# Side-chain substitutions in a minibinder against a DUF2750 protein

The surface covered by the binder on this target, a DUF2750 domain-containing protein from Bacteroidales, comprised an exposed β-strand edge, neighbouring helices bearing both nonpolar and charged side chains, and a tyrosine-bearing patch. The 73-residue binder paired its fifth strand with that edge and laid its sheet across the adjoining surface.

Target sequence: MDKQKRIAFFHEDDYCQREILPLTAKNYCLQQMGEINDFSQEHQSENGSFTDIFIRENSPHGIEELGLRSEQLNVALSFLPPYDLVETGYSSYREESEATDGRGNGYEQNIFWSINESGIVNAIWLDIEIAPITIDMWRKVLIALGKIAPVLLADWGWSLCVDLTNPSNIEEYIKEKSRL

Starting binder sequence: GKRVYASNGPQLRMAIDLDTAEVEATINDLPLDEDTLVFVLVDSEEELERAAEILLEAAKDLGKNVRFIFRIR

In silico complex, binder last:
């Protein structure tokens, strides 16, 4: 009963680095990624000494518009073991992340989601490491997500917007991330 | 006080206290000439202004060109 709880951890910033959004957010993703790329290029000056700030706008279309419930994710991701508790924080400071569930195989091999007061999934984010040992797992995860809903993966660190309803896009994403 | 987290994935992670301006940072060896994108999630424009003030000051101490990508939840 109280033995060997499976506890997962995510950093708060992971929430905004690799997230799942509805396909209706595609134009938002492409526009913001373009602006971030322009911002980054404008500050590659040899004489650049000023640290600047970019403010990313929120998507006008959130995942909650799709009406997903935890049961759907739990069925679709049943090949990953669930966690009993999800924590967030920084280094040694940790606190429970309320209304958050997760499934995975440990650090950088986790998917998390949260629900709102109505029980509707309002955020899905990924703690990803794509490596030879994890590639098949991540392929399965991304395929499963695209099968249950019209969603995309926004990888803000790589400026990649991936329509998950087309499996060939998933293979392209995996290939791109694995070149490193 | 309330904490805000900022990171460039595994290379740089920061936690700041919005009330005291205390900064905890874990730095992996980032190249000095590499432009670093650091992602920050805050809950309001007031928090953004305060966090930006603290993070920009901390970036001077890091001696790196750091670009903060803020999102207001």
């Amino acid at each position: 009963m109280d033995k060997q709880k499976r506890i997962a951890f995510f950093h708060e910033d992971d929430y905004c680095q690799r997230e799942i959004l509805p396909l209706t957010a595609k134009n938002y993703c492409l526009q913001q990624m373009g602006e971030i790329n322009d911002f980054s290029q404008e500050h590659q000056s040899e004489n650049g000494s000023f640290t600047d700030i970019f403010i990313r706008e929120n998507s006008p279309h959130g995942i909650e518009e799709l009406g997903l419930r935890s049961e759907q994710l739990n069925v679709a991701l049943s090949f990953l073991p669930p966690y009993d508790l999800v924590e967030t924080g920084y280094s040694s400071y940790r606190e429970e992340s309320e209304a958050t569930d997760g499934r995975g195989n440990g650090y950088e091999q986790n998917i998390f989601w949260s629900i709102n007061e109505s029980g509707i999934v309002n955020a899905i984010w990924l703690d990803i490491e794509i490596a030879p040992i994890t590639i098949d797992m991540w392929r399965k995860v991304l395929i499963a997500l695209g099968k249950i809903a019209p969603v995309l993966l926004a990888d803000w660190g790589w400026s990649l917007c991936v329509d998950l309803t087309n499996p060939s896009n998933i293979e392209e994403y995996i290939k791109e991330k694995s070149r490193l | 006080g309330k904490r805000v987290y900022a990171s460039n994935g595994p290379q740089l992670r920061m936690a700041i206290d919005l009330d005291t301006a205390e900064v905890e940072a874990t730095i992996n060896d980032l190249p000095l000439d590499e432009d670093t994108l650091v992602f920050v999630l805050v809950d309001s424009e007031e928090e953004l202004e305060r966090a930006a003030e603290i993070l920009l000051e901390a970036a001077k101490d890091l001696g790196k060109n750091v670009r903060f990508i803020f999102r207001i939840r």

All structures and binding outcomes described here were computed, and none rests on an experimental measurement. Each mutant was made from, and compared with, the best design up to that point, called the baseline. Substitutions always refer to the binder.

## 1. R13S+R67Y

In the starting binder, R13 on strand 2 formed a salt bridge with target D13, and both packed against and hydrogen-bonded to target H11 and Y90. Binder R67 on strand 5 lay against target F39, S40 and H43. When R13S+R67Y was applied, predicted binding went down, and the baseline was kept.

The mutant could not be placed reliably on the target, so its contacts were unknown. Either the shortening at position 13 or the bulky ring at 67 could have been responsible.

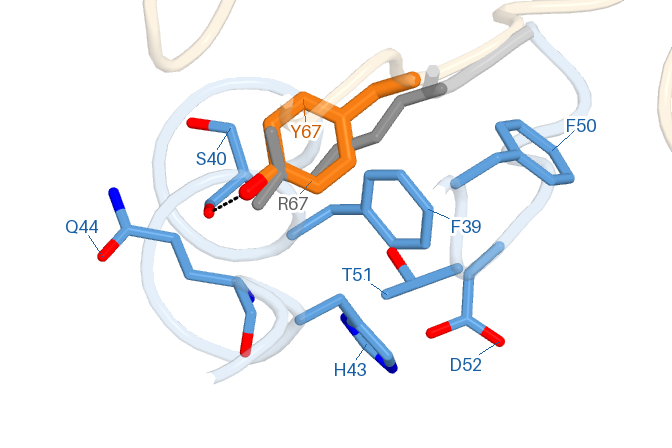
R67Y near target F39, S40 and H43, with the old side chain in gray, the new one in orange and target residues in blue. The close-ups each come from a single predicted structure, whose polar contacts are dashed; the discussion ignores those that don't recur across predictions.

## 2. F68M+F70H

Binder F68 and F70 paired through their backbones with target D52, F54 and R56, while their rings rested on target T51, I53 and I55. With F68M+F70H in place, the target was predicted to be engaged far worse than by the baseline, and the pair was discarded.

No dependable model of the complex emerged. Replacing both phenylalanines may have removed packing that held strand 5 in register, although their separate roles were not resolved.

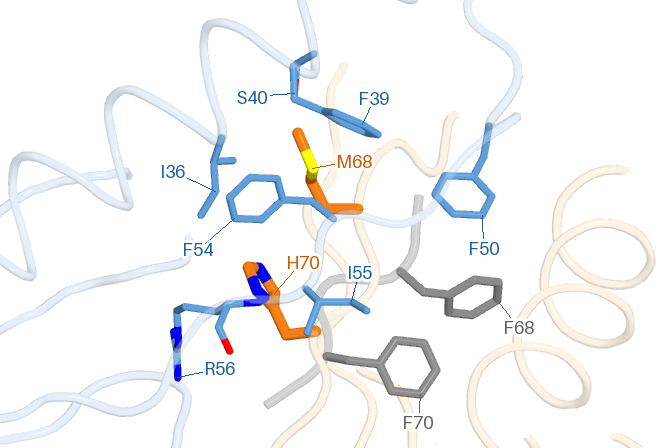
F68M+F70H with target F50, F54, I55 and R56.

## 3. R13Q+L37W

Binder R13 contacted target H11, D13 and Y90, whereas L37 on strand 4 only grazed target I36 and S40. After R13Q+L37W, predicted affinity was about level with the baseline, which was retained.

Binder Q13 kept the contacts with target H11 and Y90 but lacked the salt bridge. The tryptophan packed against target I36, F39, S40 and F54, while binder R67 and I69 lost contact with target F39. Either the salt bridge mattered little, or gains and losses cancelled.

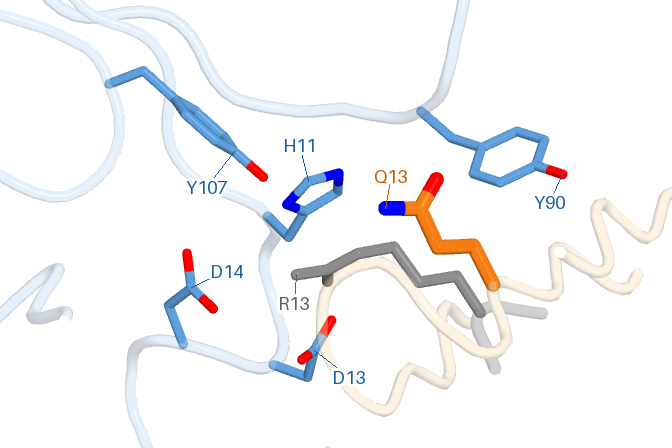
R13Q with target H11, D13 and Y90.

## 4. M14L+R73Y

Binder M14 on strand 2 scarcely reached target Y90, and the terminal R73 formed a salt bridge with target E12. Applying M14L+R73Y lowered predicted binding, so neither substitution was kept.

The bound arrangement was uncertain. Tyrosine cannot replace arginine's charge, which offered one explanation, but an effect of M14L could not be excluded.

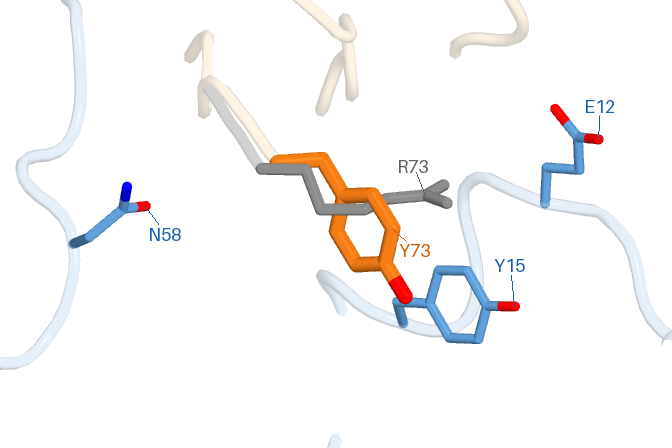
R73Y with target E12, Y15 and N58.

## 5. D35L+K64L

Both positions lay in binder loops, where D35 rested against target Q44 and K64 brushed target T51. With D35L+K64L in place, modelled engagement was better than that of the baseline, and this mutant became the new baseline.

Binder L35 packed against target S40, while L64 made no persistent contact. Elsewhere, binder A52 met target I53, and hydrogen bonds to target Y90 and S40 were lost. Removing a carboxylate beside the target helix may have lowered the cost of shedding water, though neither substitution was tested alone.

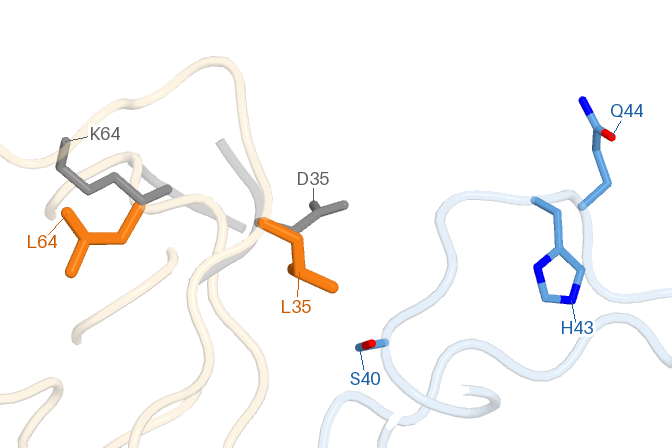
D35L+K64L with target S40, H43 and Q44.

## 6. L48M+I72N

L48 in the binder helix touched target I55, and I72 on strand 5 made a backbone hydrogen bond to target N58. After L48M+I72N, the binder showed a large loss in predicted affinity, and the baseline stood.

The methionine still reached target I55, but the asparagine only skimmed target R56 and N58, without the hydrogen bond. Asparagine favors strand geometry less than isoleucine does and may have loosened the strand's end; L48M may also have contributed.

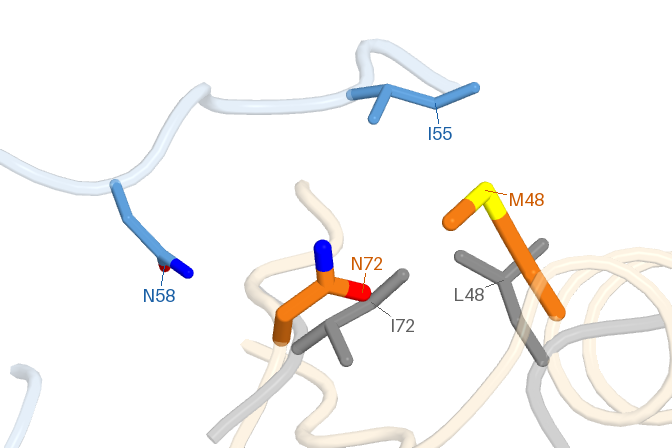
L48M+I72N with target I55 and N58.

## 7. Y5N+A15W

Binder Y5 on strand 1 lay against target E12, G89 and Y90, and A15 on strand 2 touched the same tyrosine. When Y5N+A15W was applied, predicted binding stayed essentially flat, and the baseline was unchanged.

The asparagine met target D13 and hydrogen-bonded to the backbone of target G89. The tryptophan covered target Y90 and S91, and binder E24 gained a hydrogen bond to that serine. Adding one ring may have compensated for removing another.

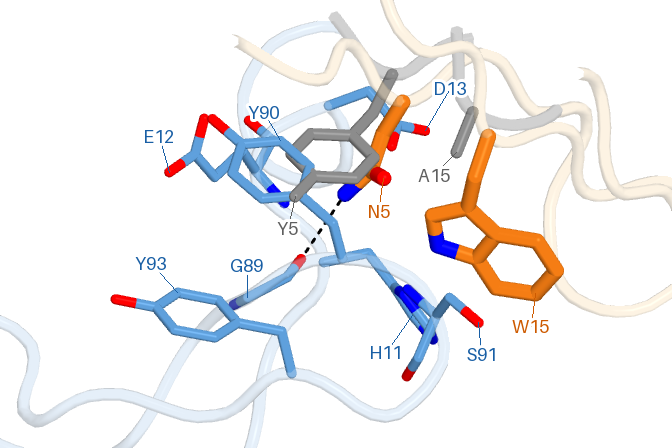
Y5N+A15W with target D13, G89, Y90 and S91.

## 8. R67L

In the current baseline, binder R67 packed against target F39 and D52, hydrogen-bonding to the backbone of the former and forming a salt bridge with the latter. With R67L in place, the target was predicted to be engaged better, and the substitution was carried forward.

Leucine nestled among target F39, D52, I53 and F54. Here the gain belonged to a single substitution. This largely nonpolar site probably suited a compact aliphatic group better than a charged one, even at the price of a salt bridge. The larger tyrosine in mutant 1 had been tested only alongside R13S.

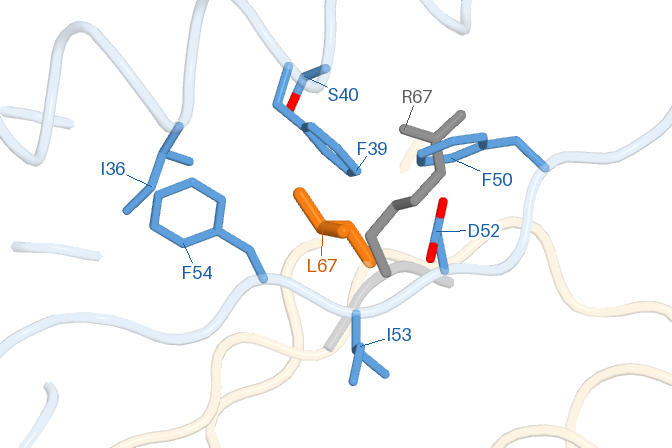
R67L with target F39, D52, I53 and F54.

## 9. E24K+I72Y

Binder E24 on strand 3 made marginal contact with target S91, and the backbone of I72 bonded to target N58. After E24K+I72Y, computed affinity roughly matched that of the baseline, and the pair was not adopted.

The lysine merely grazed target Y90, the tyrosine preserved the bond to target N58, and binder R71 gained contact with target C16. Position 72 appeared to depend more on backbone placement than on a particular side chain.

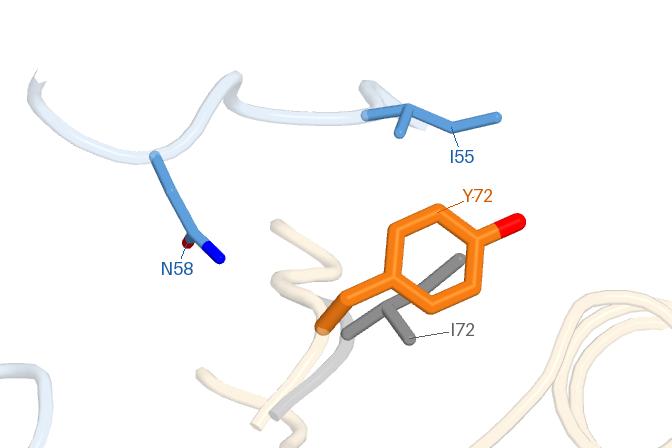
I72Y with target I55 and N58.

## 10. N28R

N28 occupied a binder loop and had no lasting contact with the target. When N28R was applied, predicted binding fell steeply, and the substitution was rejected.

Arginine made no lasting contact either, but the binder shifted on the target. The direct contacts did not explain the loss; an altered loop conformation was one possibility.

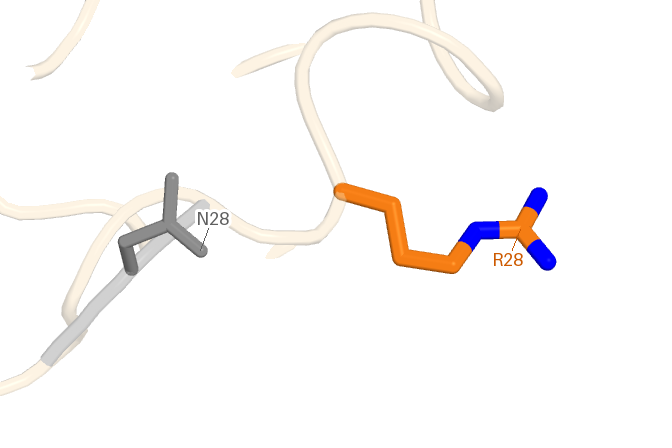
N28R, with the old binder laid onto the new pose and no target residue near enough to be drawn.

## 11. F68N+I69V

Binder F68 paired with the backbones of target D52 and F54 and touched target I53. Its neighbour I69 packed against target I36 and F54. With F68N+I69V in place, modelled engagement was worse than that of the baseline, which was kept.

The asparagine retained only the pairing with target F54, and the valine reached only target I36. Reduced packing and strand pairing probably outweighed a salt bridge regained between binder R13 and target D13.

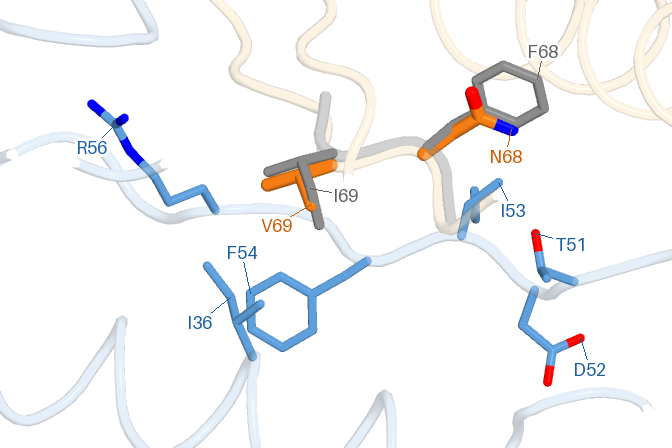
F68N+I69V with target I36, D52, I53 and F54.

## 12. L56K+F70M

L56 in the binder helix lay across target T51, D52 and I53. Binder F70 touched target I53 and paired with target F54 and R56. After L56K+F70M, predicted affinity was on a par with the baseline, which remained in place.

Methionine reproduced the phenylalanine's contacts, and lysine still met target T51 and I53, presumably through its aliphatic stem. An aromatic ring thus seemed dispensable at position 70 when another nonpolar group replaced it.

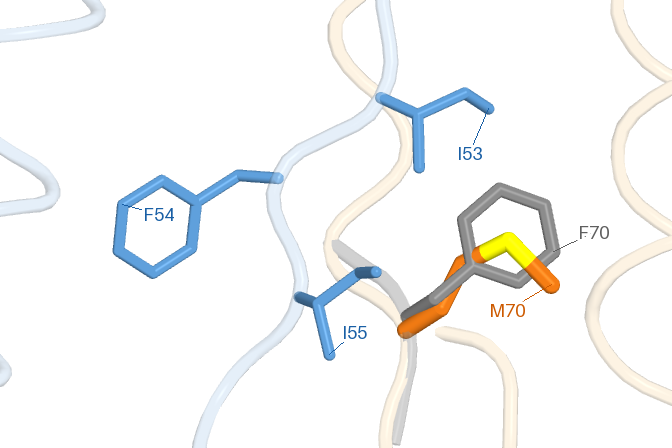
F70M with target I53, F54 and I55.

## 13. L35H+N65W

Binder L35 rested on target S40, and N65 on strand 5 hydrogen-bonded to the backbone of target F50. Applying L35H+N65W left predicted binding about the same, and neither substitution was retained.

Histidine hydrogen-bonded to target Q44, and tryptophan lay against target S49 and F50. Binder V66 exchanged its backbone bond to target F50 for one to T51, binder L67 lost target F54, and binder F70 gained target I55. These exchanges apparently balanced.

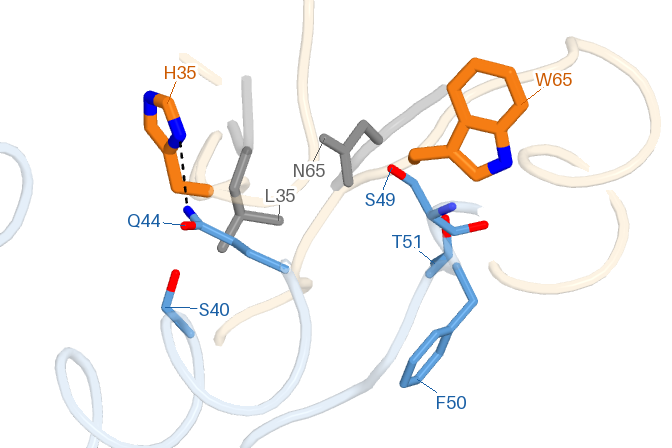
L35H+N65W with target S40, Q44, S49 and F50.

## 14. Y5I+L32R

In this baseline, binder Y5 only brushed target D13 and Y90, and binder loop residue L32 had no consistent target contact. With Y5I+L32R in place, the target was predicted to be engaged better, and the mutant became the baseline.

Isoleucine packed against target D13 and Y90, while the arginine found no steady partner. Binder S7 gained packing with target D13 but lost its hydrogen bond to target Q17. A closer fit of the β-branched isoleucine was a plausible cause, although added positive charge might also have helped against this acidic target.

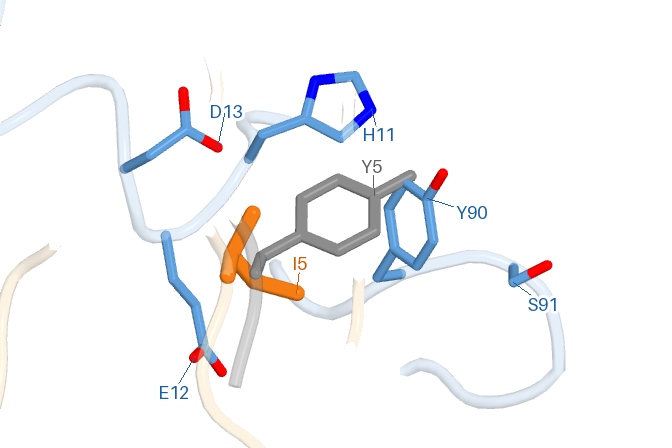
Y5I with target E12, D13 and Y90.

## 15. N65Y+I72V

Binder N65 now lay at the fringe of target S49 and F50, and I72 held its backbone bond to target N58. After N65Y+I72V, the binder showed approximate parity with the baseline in predicted affinity, and the pair was set aside.

Tyrosine made only glancing contacts, including target H43, Q44 and F50, and binder V66 lost its pairing with target F50. Valine kept the bond to target N58, again suggesting that position 72 tolerated changes that preserved it.

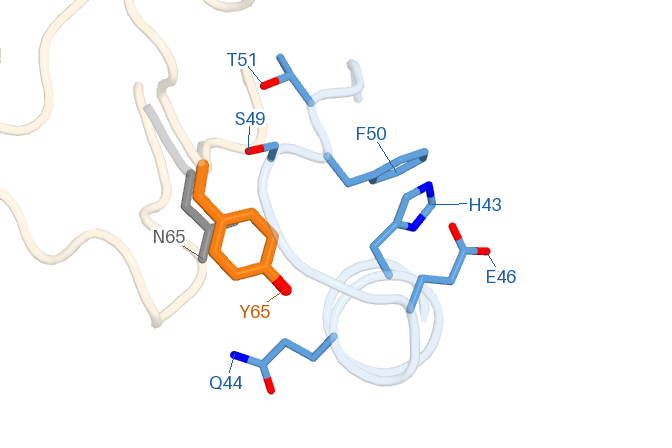
N65Y with target H43, Q44, S49 and F50.

## 16. N8Y+L37V

Binder N8 on strand 1 lightly touched target Q17, and L37 skirted target I36, S40, W156 and G157. When N8Y+L37V was applied, predicted binding dropped sharply, and the baseline was kept.

The binder shifted, leaving the tyrosine just touching target D13 and the valine without a stable contact. Binder I5 lost target D13 and Y90, and binder R13 lost its hydrogen bond to target H11. New contacts with target E12 apparently did not compensate. Either substitution could have caused the movement.

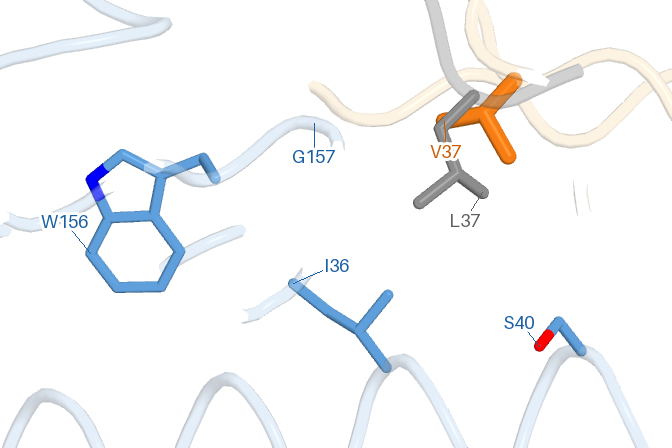
L37V with target I36, S40, W156 and G157.

## The resulting design and the target's preferences

The best design overall was mutant 14, which carried Y5I+L32R+D35L+K64L+R67L. Its interface was modelled with confidence, and its predicted binding was far better than that of the starting binder.

Final binder sequence: GKRVIASNGPQLRMAIDLDTAEVEATINDLPRDELTLVFVLVDSEEELERAAEILLEAAKDLGLNVLFIFRIR

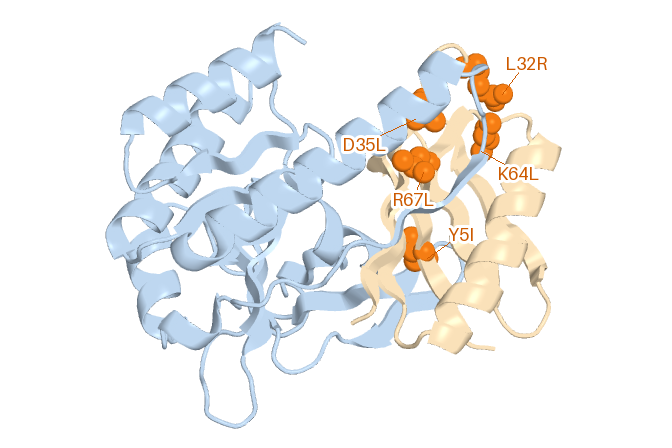
The final complex, with the target in pale blue, the binder in pale orange and side chains that differ from the start as orange spheres.

The predictions favored an interface built on binder strand 5, with the backbones of V66, F68 and F70 paired along target F50 to R56. The clearest side-chain preference was for leucine over arginine at 67, against target F39, I53 and F54. Binder F68 and I69 were best left intact, whereas position 70 accepted methionine and position 72 accepted tyrosine or valine.

Around this strand, the favored designs had an uncharged residue at binder position 35, isoleucine at 5 against target D13 and Y90, and a long polar side chain at 13 that could hydrogen-bond to target H11. Binder F39 and L41 covered target C16, and binder R71 formed a salt bridge with target E19, but these positions were never varied.

The predictions disfavored arginine at binder position 28, despite its lack of steady target contact. They also argued against F68N, F70H or I72N in the pairing strand, and against R13S+R67Y, M14L+R73Y and N8Y+L37V, although all of these were tested only in pairs. Above all, they favored a well-registered edge strand supported by closely fitting nonpolar side chains.